Editing a helical minibinder against general stress protein CsbD

A protein surface rich in charged side chains is a difficult place to bind. Water already solvates those groups well, and a partner has to compensate for the water it displaces. The site considered here, on general stress protein CsbD from Celeribacter, posed this problem with a largely helical surface that mixed acidic and basic residues with a few polar and nonpolar ones.

The target sequence, which may be one domain of the protein, was: MRWSSIEDKWFRFKSKAKQEWGALSDAQLDEIAGDRDRLEREIAATYGKTPDEVRFDVSSWKERVAVA

The starting design, a minibinder of 80 residues, was: SVADALESVYDYKFMVPFLTRRLEAAIAAGDEEASRSTRSKLITVKRLRAAQRKIFRKLARQAIANGQGTPELYEALAEH

In silico complex, binder last:
């Protein structure tokens, strides 16, 4: 699954992202609007993770939701 | 799709060295549980990388056979 598919269907994937990163607010998820870079920045800032750690987490999540 | 497969190949290409560095750090710290967990993840990711490369190569060759070859696709196929 390409990230562009997640971005196009953000209303569907937003709730899945909330399940994965529960500390992100609904307002934050709305502002992200499916932009991968924004999602990674907000996760890094909210969870105190490095950019590489967040890229790994988001890459893993993308593959899981593609299979589901 | 060939684009989906290629993106996955790049994702796994990033994940292998990331996990390798994490494993090296766990070993240096003497953290046996972290070492075992990270080593297991690394094995799985390498297996998935190999599987996605095969899928990408198959879909890329099909696209070329269908007249959909591009310079980008030929370059990606040669690289992977």
């Amino acid at each position: 699954m390409r990230w562009s598919s997640i971005e196009d269907k953000w209303f569907r994937f937003k709730s899945k992202a909330k399940q994965e990163w529960g500390a992100l607010s609904d307002a934050q998820l709305d502002e992200i609007a499916g932009d991968r870079d924004r999602l990674e920045r907000e996760i890094a800032a909210t969870y105190g993770k490095t950019p590489d750690e967040v890229r790994f987490d988001v890459s893993s999540w993308k593959e899981r939701v593609a299979v589901a | 799709s060939v684009a989906d497969a290629l993106e996955s190949v790049y994702d796994y290409k990033f994940m292998v060295p990331f996990l390798t560095r994490r494993l090296e750090a766990a070993i240096a710290a003497g953290d046996e549980e972290a070492s075992r967990s990270t080593r297991s993840k690394l094995i799985t990711v390498k297996r998935l990388r190999a599987a996605q490369r095969k899928i990408f190569r198959k879909l890329a060759r099909q696209a070329i056979a269908n007249g959909q070859g591009t310079p980008e696709l030929y370059e990606a196929l040669a690289e992977h």

All structures and effects on binding described here were predicted by computation, and none was measured. In each round a script edited the parent sequence, meaning the best design up to that point, and the variant was compared with that parent.

Round 1 made the edit E7->K, reversing a charge in the binder's first helix. The starting design had no reliable placement on the target, so no contacts could be assigned to E7 or any other residue. The result was a predicted loss. The variant could not be placed reliably either, which left the cause open.

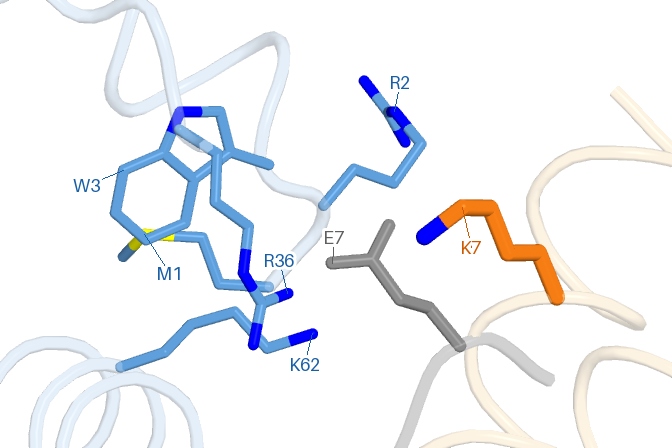
The binder edit E7->K is shown with the old side chain in gray, the new one in orange, and target residues M1, R2, W3, R36 and K62 in blue. In every panel, a dashed line is a polar contact in that particular model; the discussion ignores those that don't recur across predictions.

In round 2, D11->I exchanged a short acidic side chain in the first helix, with no known partners, for a branched hydrocarbon. This was predicted to be damaging. The binding geometry remained uncertain, and the effect of removing the charge could not be separated from that of adding bulk.

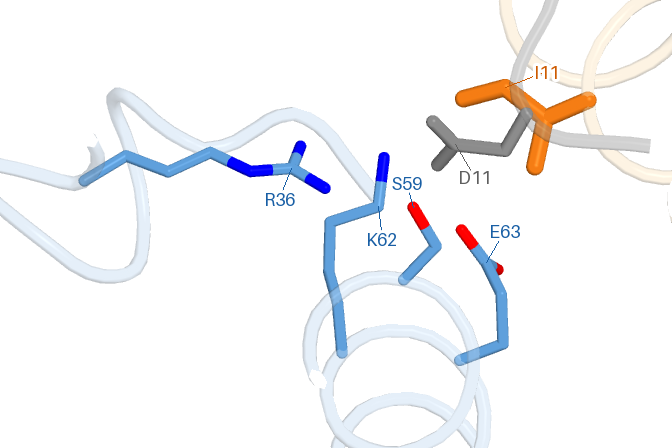
The binder edit D11->I is shown with target residues R36, S59, K62 and E63.

Round 3 combined D11->T + F14->R, putting a small hydroxyl-bearing residue in place of the acid and a long cation in place of an aromatic ring. Neither original residue had assignable contacts. The pair gave a predicted loss, again without a dependable model of the complex, and neither edit could be blamed individually.

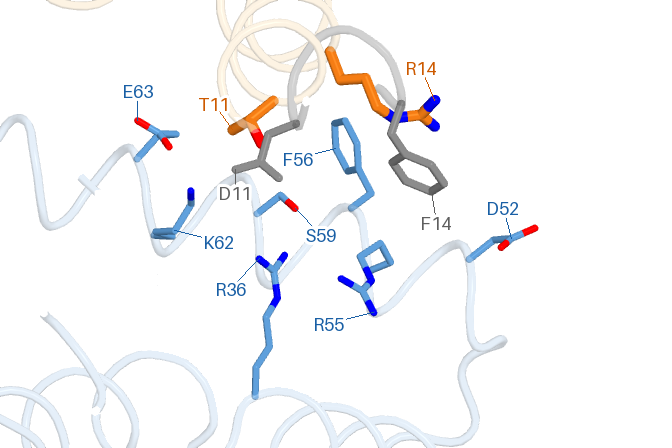
The binder edits D11->T + F14->R are shown with target residues R36, D52, R55, F56, S59, K62 and E63.

Round 4 tested F18->V, which kept a first-helix position nonpolar but made it smaller. What the ring touched in the parent sequence was unknown. A predicted loss followed. Reduced hydrophobic surface or valine's weaker preference for helices may have contributed, but the variant offered no trustworthy interface against which to check either idea.

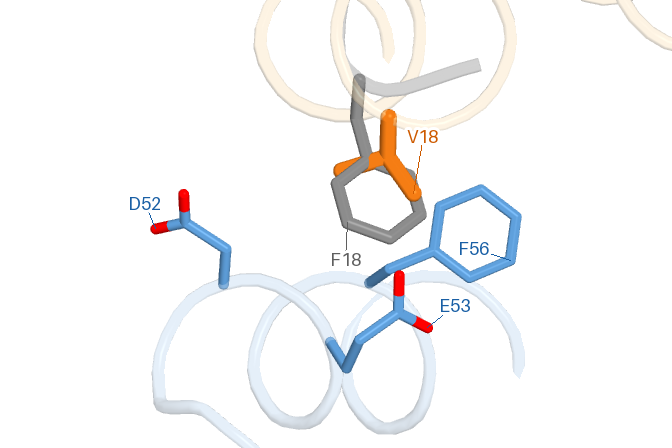
The binder edit F18->V is shown with target residues D52, E53 and F56.

One helical turn further along, round 5 introduced R22->H, replacing an arginine of undetermined contacts with a shorter, mostly neutral side chain. The edit was predicted to be tolerated, with essentially no change. The binder's position was still unresolved, and the parent sequence kept its arginine.

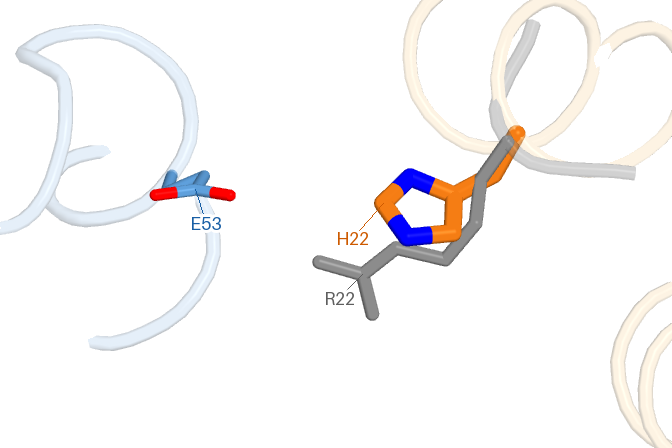
The binder edit R22->H is shown with target residue E53.

In round 6, R21->L made the neighboring arginine, also without assignable partners, into a nonpolar residue. The outcome was a predicted loss, and there were no reliable contacts to explain it. The starting design remained the parent sequence.

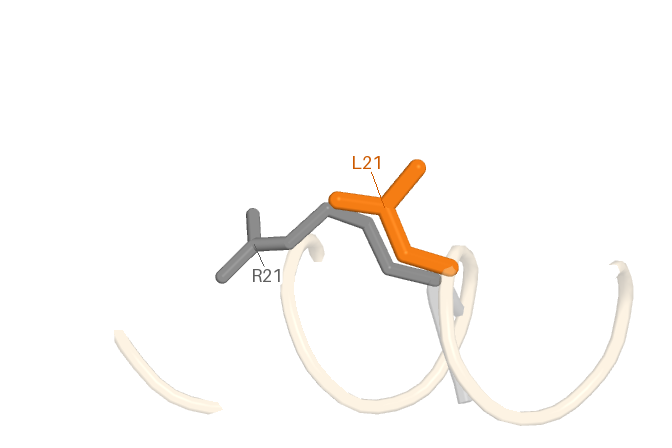
The binder edit R21->L is shown with the old binder laid onto the new pose and no target residue near enough to draw.

Round 7 reversed a first-helix charge with K13->E, at a lysine whose relation to the target was likewise undefined. This produced a predicted gain, and the variant became the parent sequence. The binder could now be placed on the target, although E13 itself made no persistent contact with it. The benefit therefore appeared to be indirect, perhaps arising from the binder's overall charge or from interactions within its own fold.

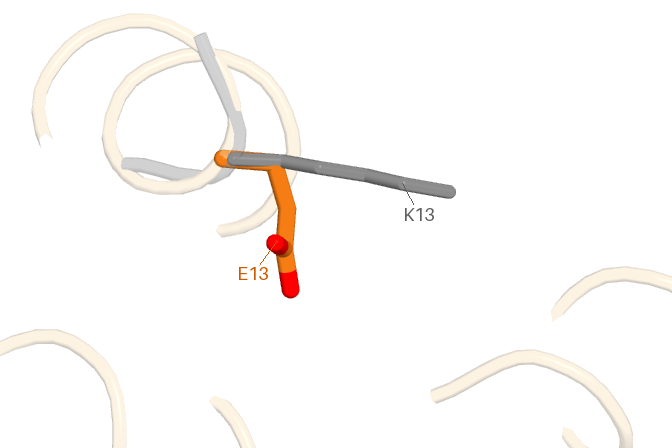
The binder edit K13->E is shown with no target residue close enough to include.

In round 8, Q52->N shortened an amide side chain in the binder's second helix that had no lasting contact with the target. The predicted effect was neutral, and the edit was not carried forward. Binder N52 did not engage the target either. Elsewhere, a salt bridge between binder D4 and target R2 disappeared, which suggested that this pairing was not decisive on its own.

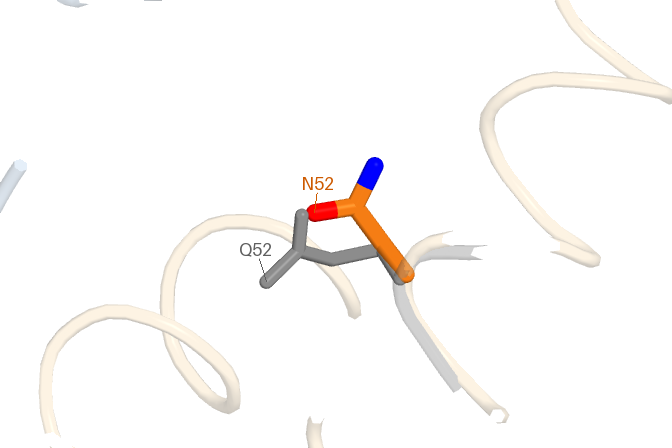
The binder edit Q52->N is shown with no target residue within drawing range.

Round 9 applied F14->D to a binder ring that rested against target D52, R55 and F56. A large predicted loss resulted, and the variant no longer had a well-defined binding position. The likely explanation was that aspartate removed a broad packing surface. It may also have brought a negative charge near target D52, a cost that any attraction to target R55 would have had to offset.

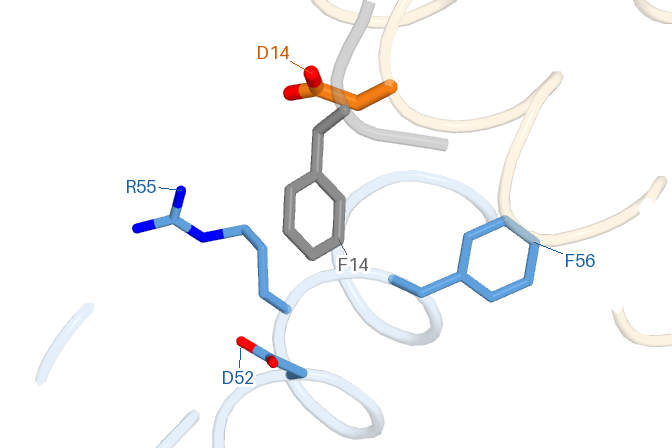
The binder edit F14->D is shown with target residues D52, R55 and F56.

Round 10 lengthened an acidic side chain by one methylene group with D11->E. In the parent sequence, D11 formed salt bridges with target R36 and K62, touched and hydrogen-bonded to target S59, and lay near the like charge of target E63. The edit was predicted to be strongly advantageous and joined K13->E in the parent sequence.

Binder E11 preserved the salt bridges and the hydrogen bond, and its packing extended from target S59 to K62 and E63. The close approach of like charges was gone, and further along the helix binder R22 gained a salt bridge with target E53. The extra reach probably let the carboxylate satisfy its basic partners while avoiding the neighboring acid. A need for an acid here would also fit the earlier predicted losses with isoleucine and threonine, although threonine had been tested only alongside another edit.

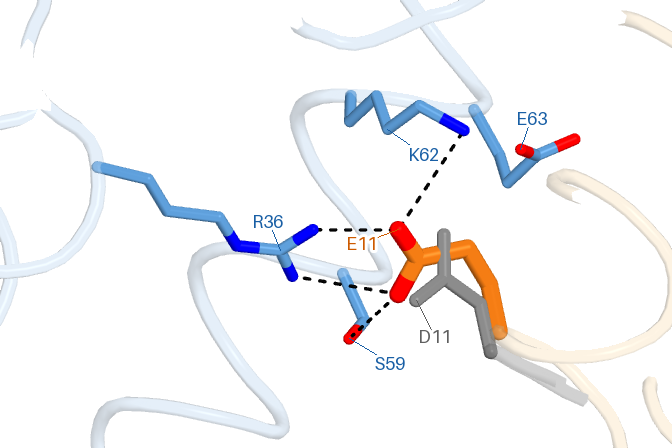
The binder edit D11->E is shown with target residues R36, S59, K62 and E63.

In round 11, F14->L substituted an aliphatic side chain for the ring, which still lay against target D52, R55 and F56. The predicted loss was large, and the complex could no longer be modelled with confidence. Because leucine is nonpolar and uncharged, charge repulsion could not be the general explanation for this position's sensitivity. The size and flat face of phenylalanine seemed to matter, plausibly because they fitted against target F56 and the hydrocarbon portion of target R55.

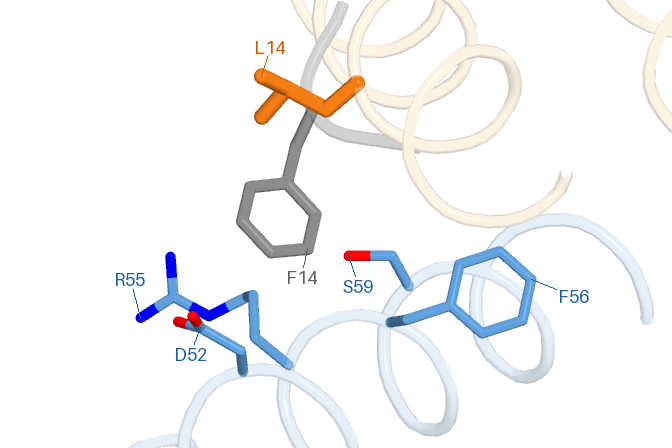
The binder edit F14->L is shown with target residues D52, R55, F56 and S59.

Round 12 examined Y12->R, at a first-helix tyrosine that leaned on target E63. This was predicted to be severely damaging. Arginine could in principle have paired with that glutamate, but no reliable binding arrangement emerged. A complementary charge was apparently no substitute for the packing supplied by the ring.

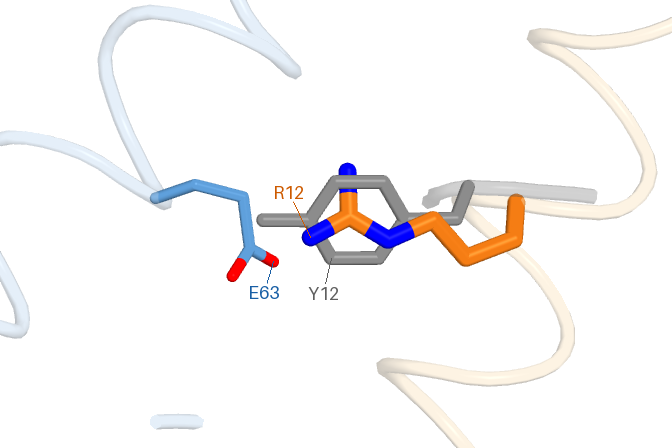
The binder edit Y12->R is shown with target residue E63.

In round 13, E7->M replaced an acid with a flexible nonpolar side chain of similar length. Binder E7 lay against target R2 and K62, formed a salt bridge with that lysine, and hydrogen-bonded to the backbone of target W3. The edit brought a large predicted loss and left the binder's placement uncertain. Methionine could reproduce neither polar interaction of the carboxylate, which was the probable cause and agreed with the earlier result for lysine.

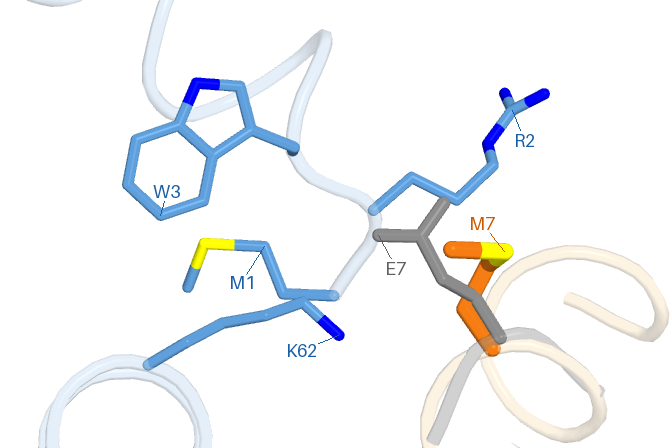
The binder edit E7->M is shown with the variant laid onto the earlier design's pose, beside target residues M1, R2, W3 and K62.

Round 14 returned to the tyrosine that contacted target E63, this time with Y12->L. The outcome was a large predicted loss, with no dependable structure for the complex. Leucine suits helices and offers nonpolar surface, so the result pointed to something more specific to tyrosine, such as its ring shape or hydroxyl group.

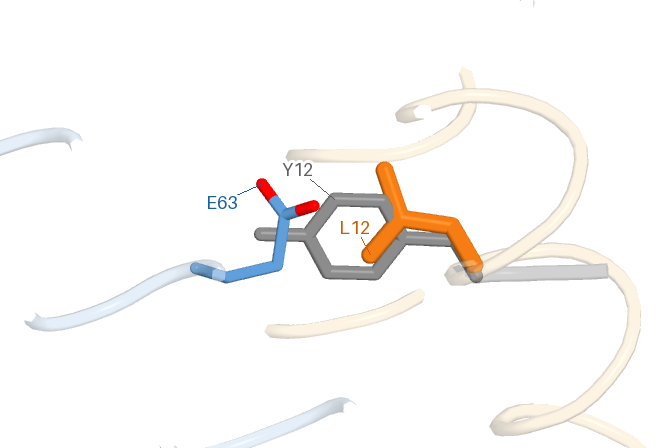
The binder edit Y12->L is shown with target residue E63.

Round 15 paired Y10->E + V45->T, in the first and second helices respectively. Neither original residue touched the target consistently. Together the edits gave a predicted gain, and both entered the parent sequence. Binder E10 and T45 also lacked stable contacts with the target, so the interface did not explain the improvement. A change in surface polarity or charge was one possibility, but neither edit was tested alone.

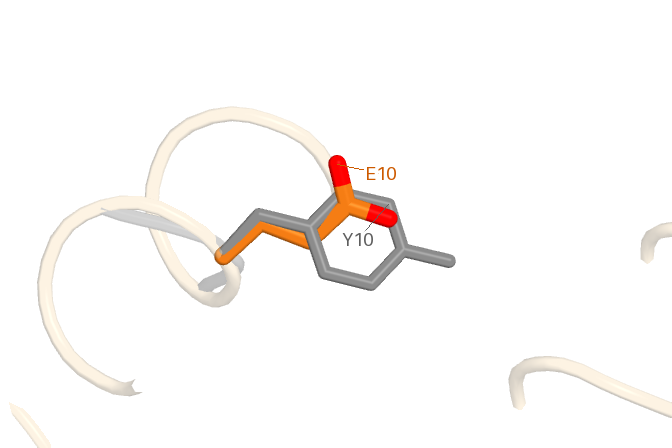
The binder edit Y10->E is shown with no target residue near enough to appear.

In round 16, Y12->E put an acid in place of the ring that packed against target E63. The edit was predicted to be highly damaging. Binder E12 sat close to the negative charge of target E63, and binder S8 lost its hydrogen bond to that same residue. Binder E7 also stopped packing against target K62, while the packing of binder D4 shifted from target M1 to R2. Repulsion probably contributed, but since basic, aliphatic and acidic replacements had all fared poorly, removal of the tyrosine was the likelier common cause.

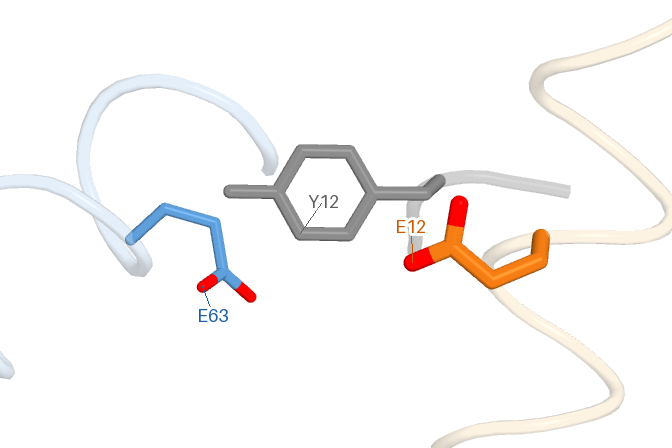
The binder edit Y12->E is shown with target residue E63.

Round 17 made the edit F14->E, offering a longer acid than aspartate where the ring met target D52, R55 and F56. A large predicted loss followed, and the binder could not be positioned reliably. As with the other replacements at this position, the simplest inference was that the aromatic packing had been lost and nothing had made up for it.

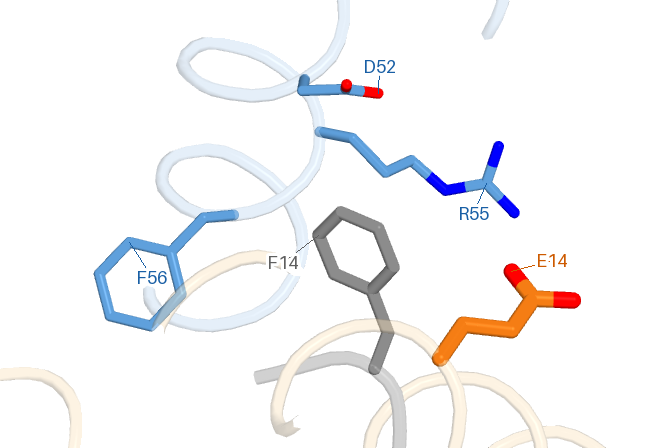
The binder edit F14->E is shown with target residues D52, R55 and F56.

The best design overall was the parent sequence established in round 15, which carried Y10->E + D11->E + K13->E + V45->T. It represented a large predicted gain over the starting design and had a confidently modelled interface.

Its sequence was: SVADALESVEEYEFMVPFLTRRLEAAIAAGDEEASRSTRSKLITTKRLRAAQRKIFRKLARQAIANGQGTPELYEALAEH

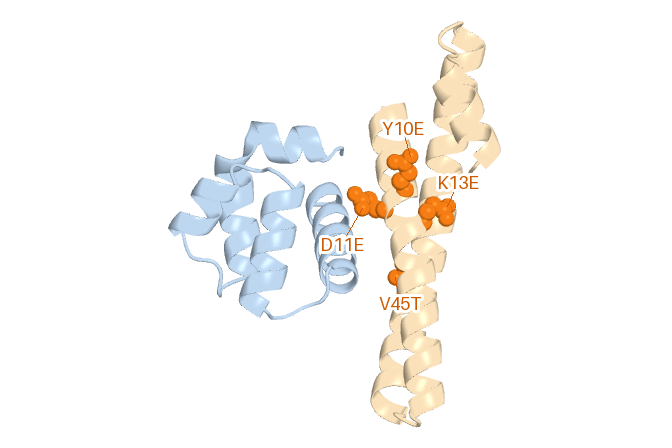
The whole final complex is shown with the target in pale blue, the binder in pale orange, and side chains that differ from the start as orange spheres.

For this target, the predictions favored a single binder helix presenting an acidic stretch followed by an aromatic and nonpolar one. Glutamate was preferred at binder position 7, where it reached target K62 and the W3 backbone, and at position 11, where it bridged target R36 and K62, hydrogen-bonded to target S59 and did much better than the shorter aspartate. Tyrosine was preferred at binder position 12, against target E63, and phenylalanine at position 14, against target D52, R55 and F56.

Binder M15, F18 and L19 completed a nonpolar cluster around target F56. Further support came from binder A3 and D4 at the target's N-terminus, binder S8 at target E63, and binder R22 at target E53. These roles rested mainly on the modelled structure, since only F18 and R22 were edited, and both before the binder could be placed.

The predictions disfavored removing the acids at binder positions 7 and 11, replacing the rings at 12 and 14 with either charged residues or leucine, and crowding target E63 with a negative charge. Valine at binder position 18 and leucine at 21 were also disfavored in the starting design. Away from the interface, the predictions favored binder E13 and the combination of E10 with T45, for reasons the contacts did not reveal.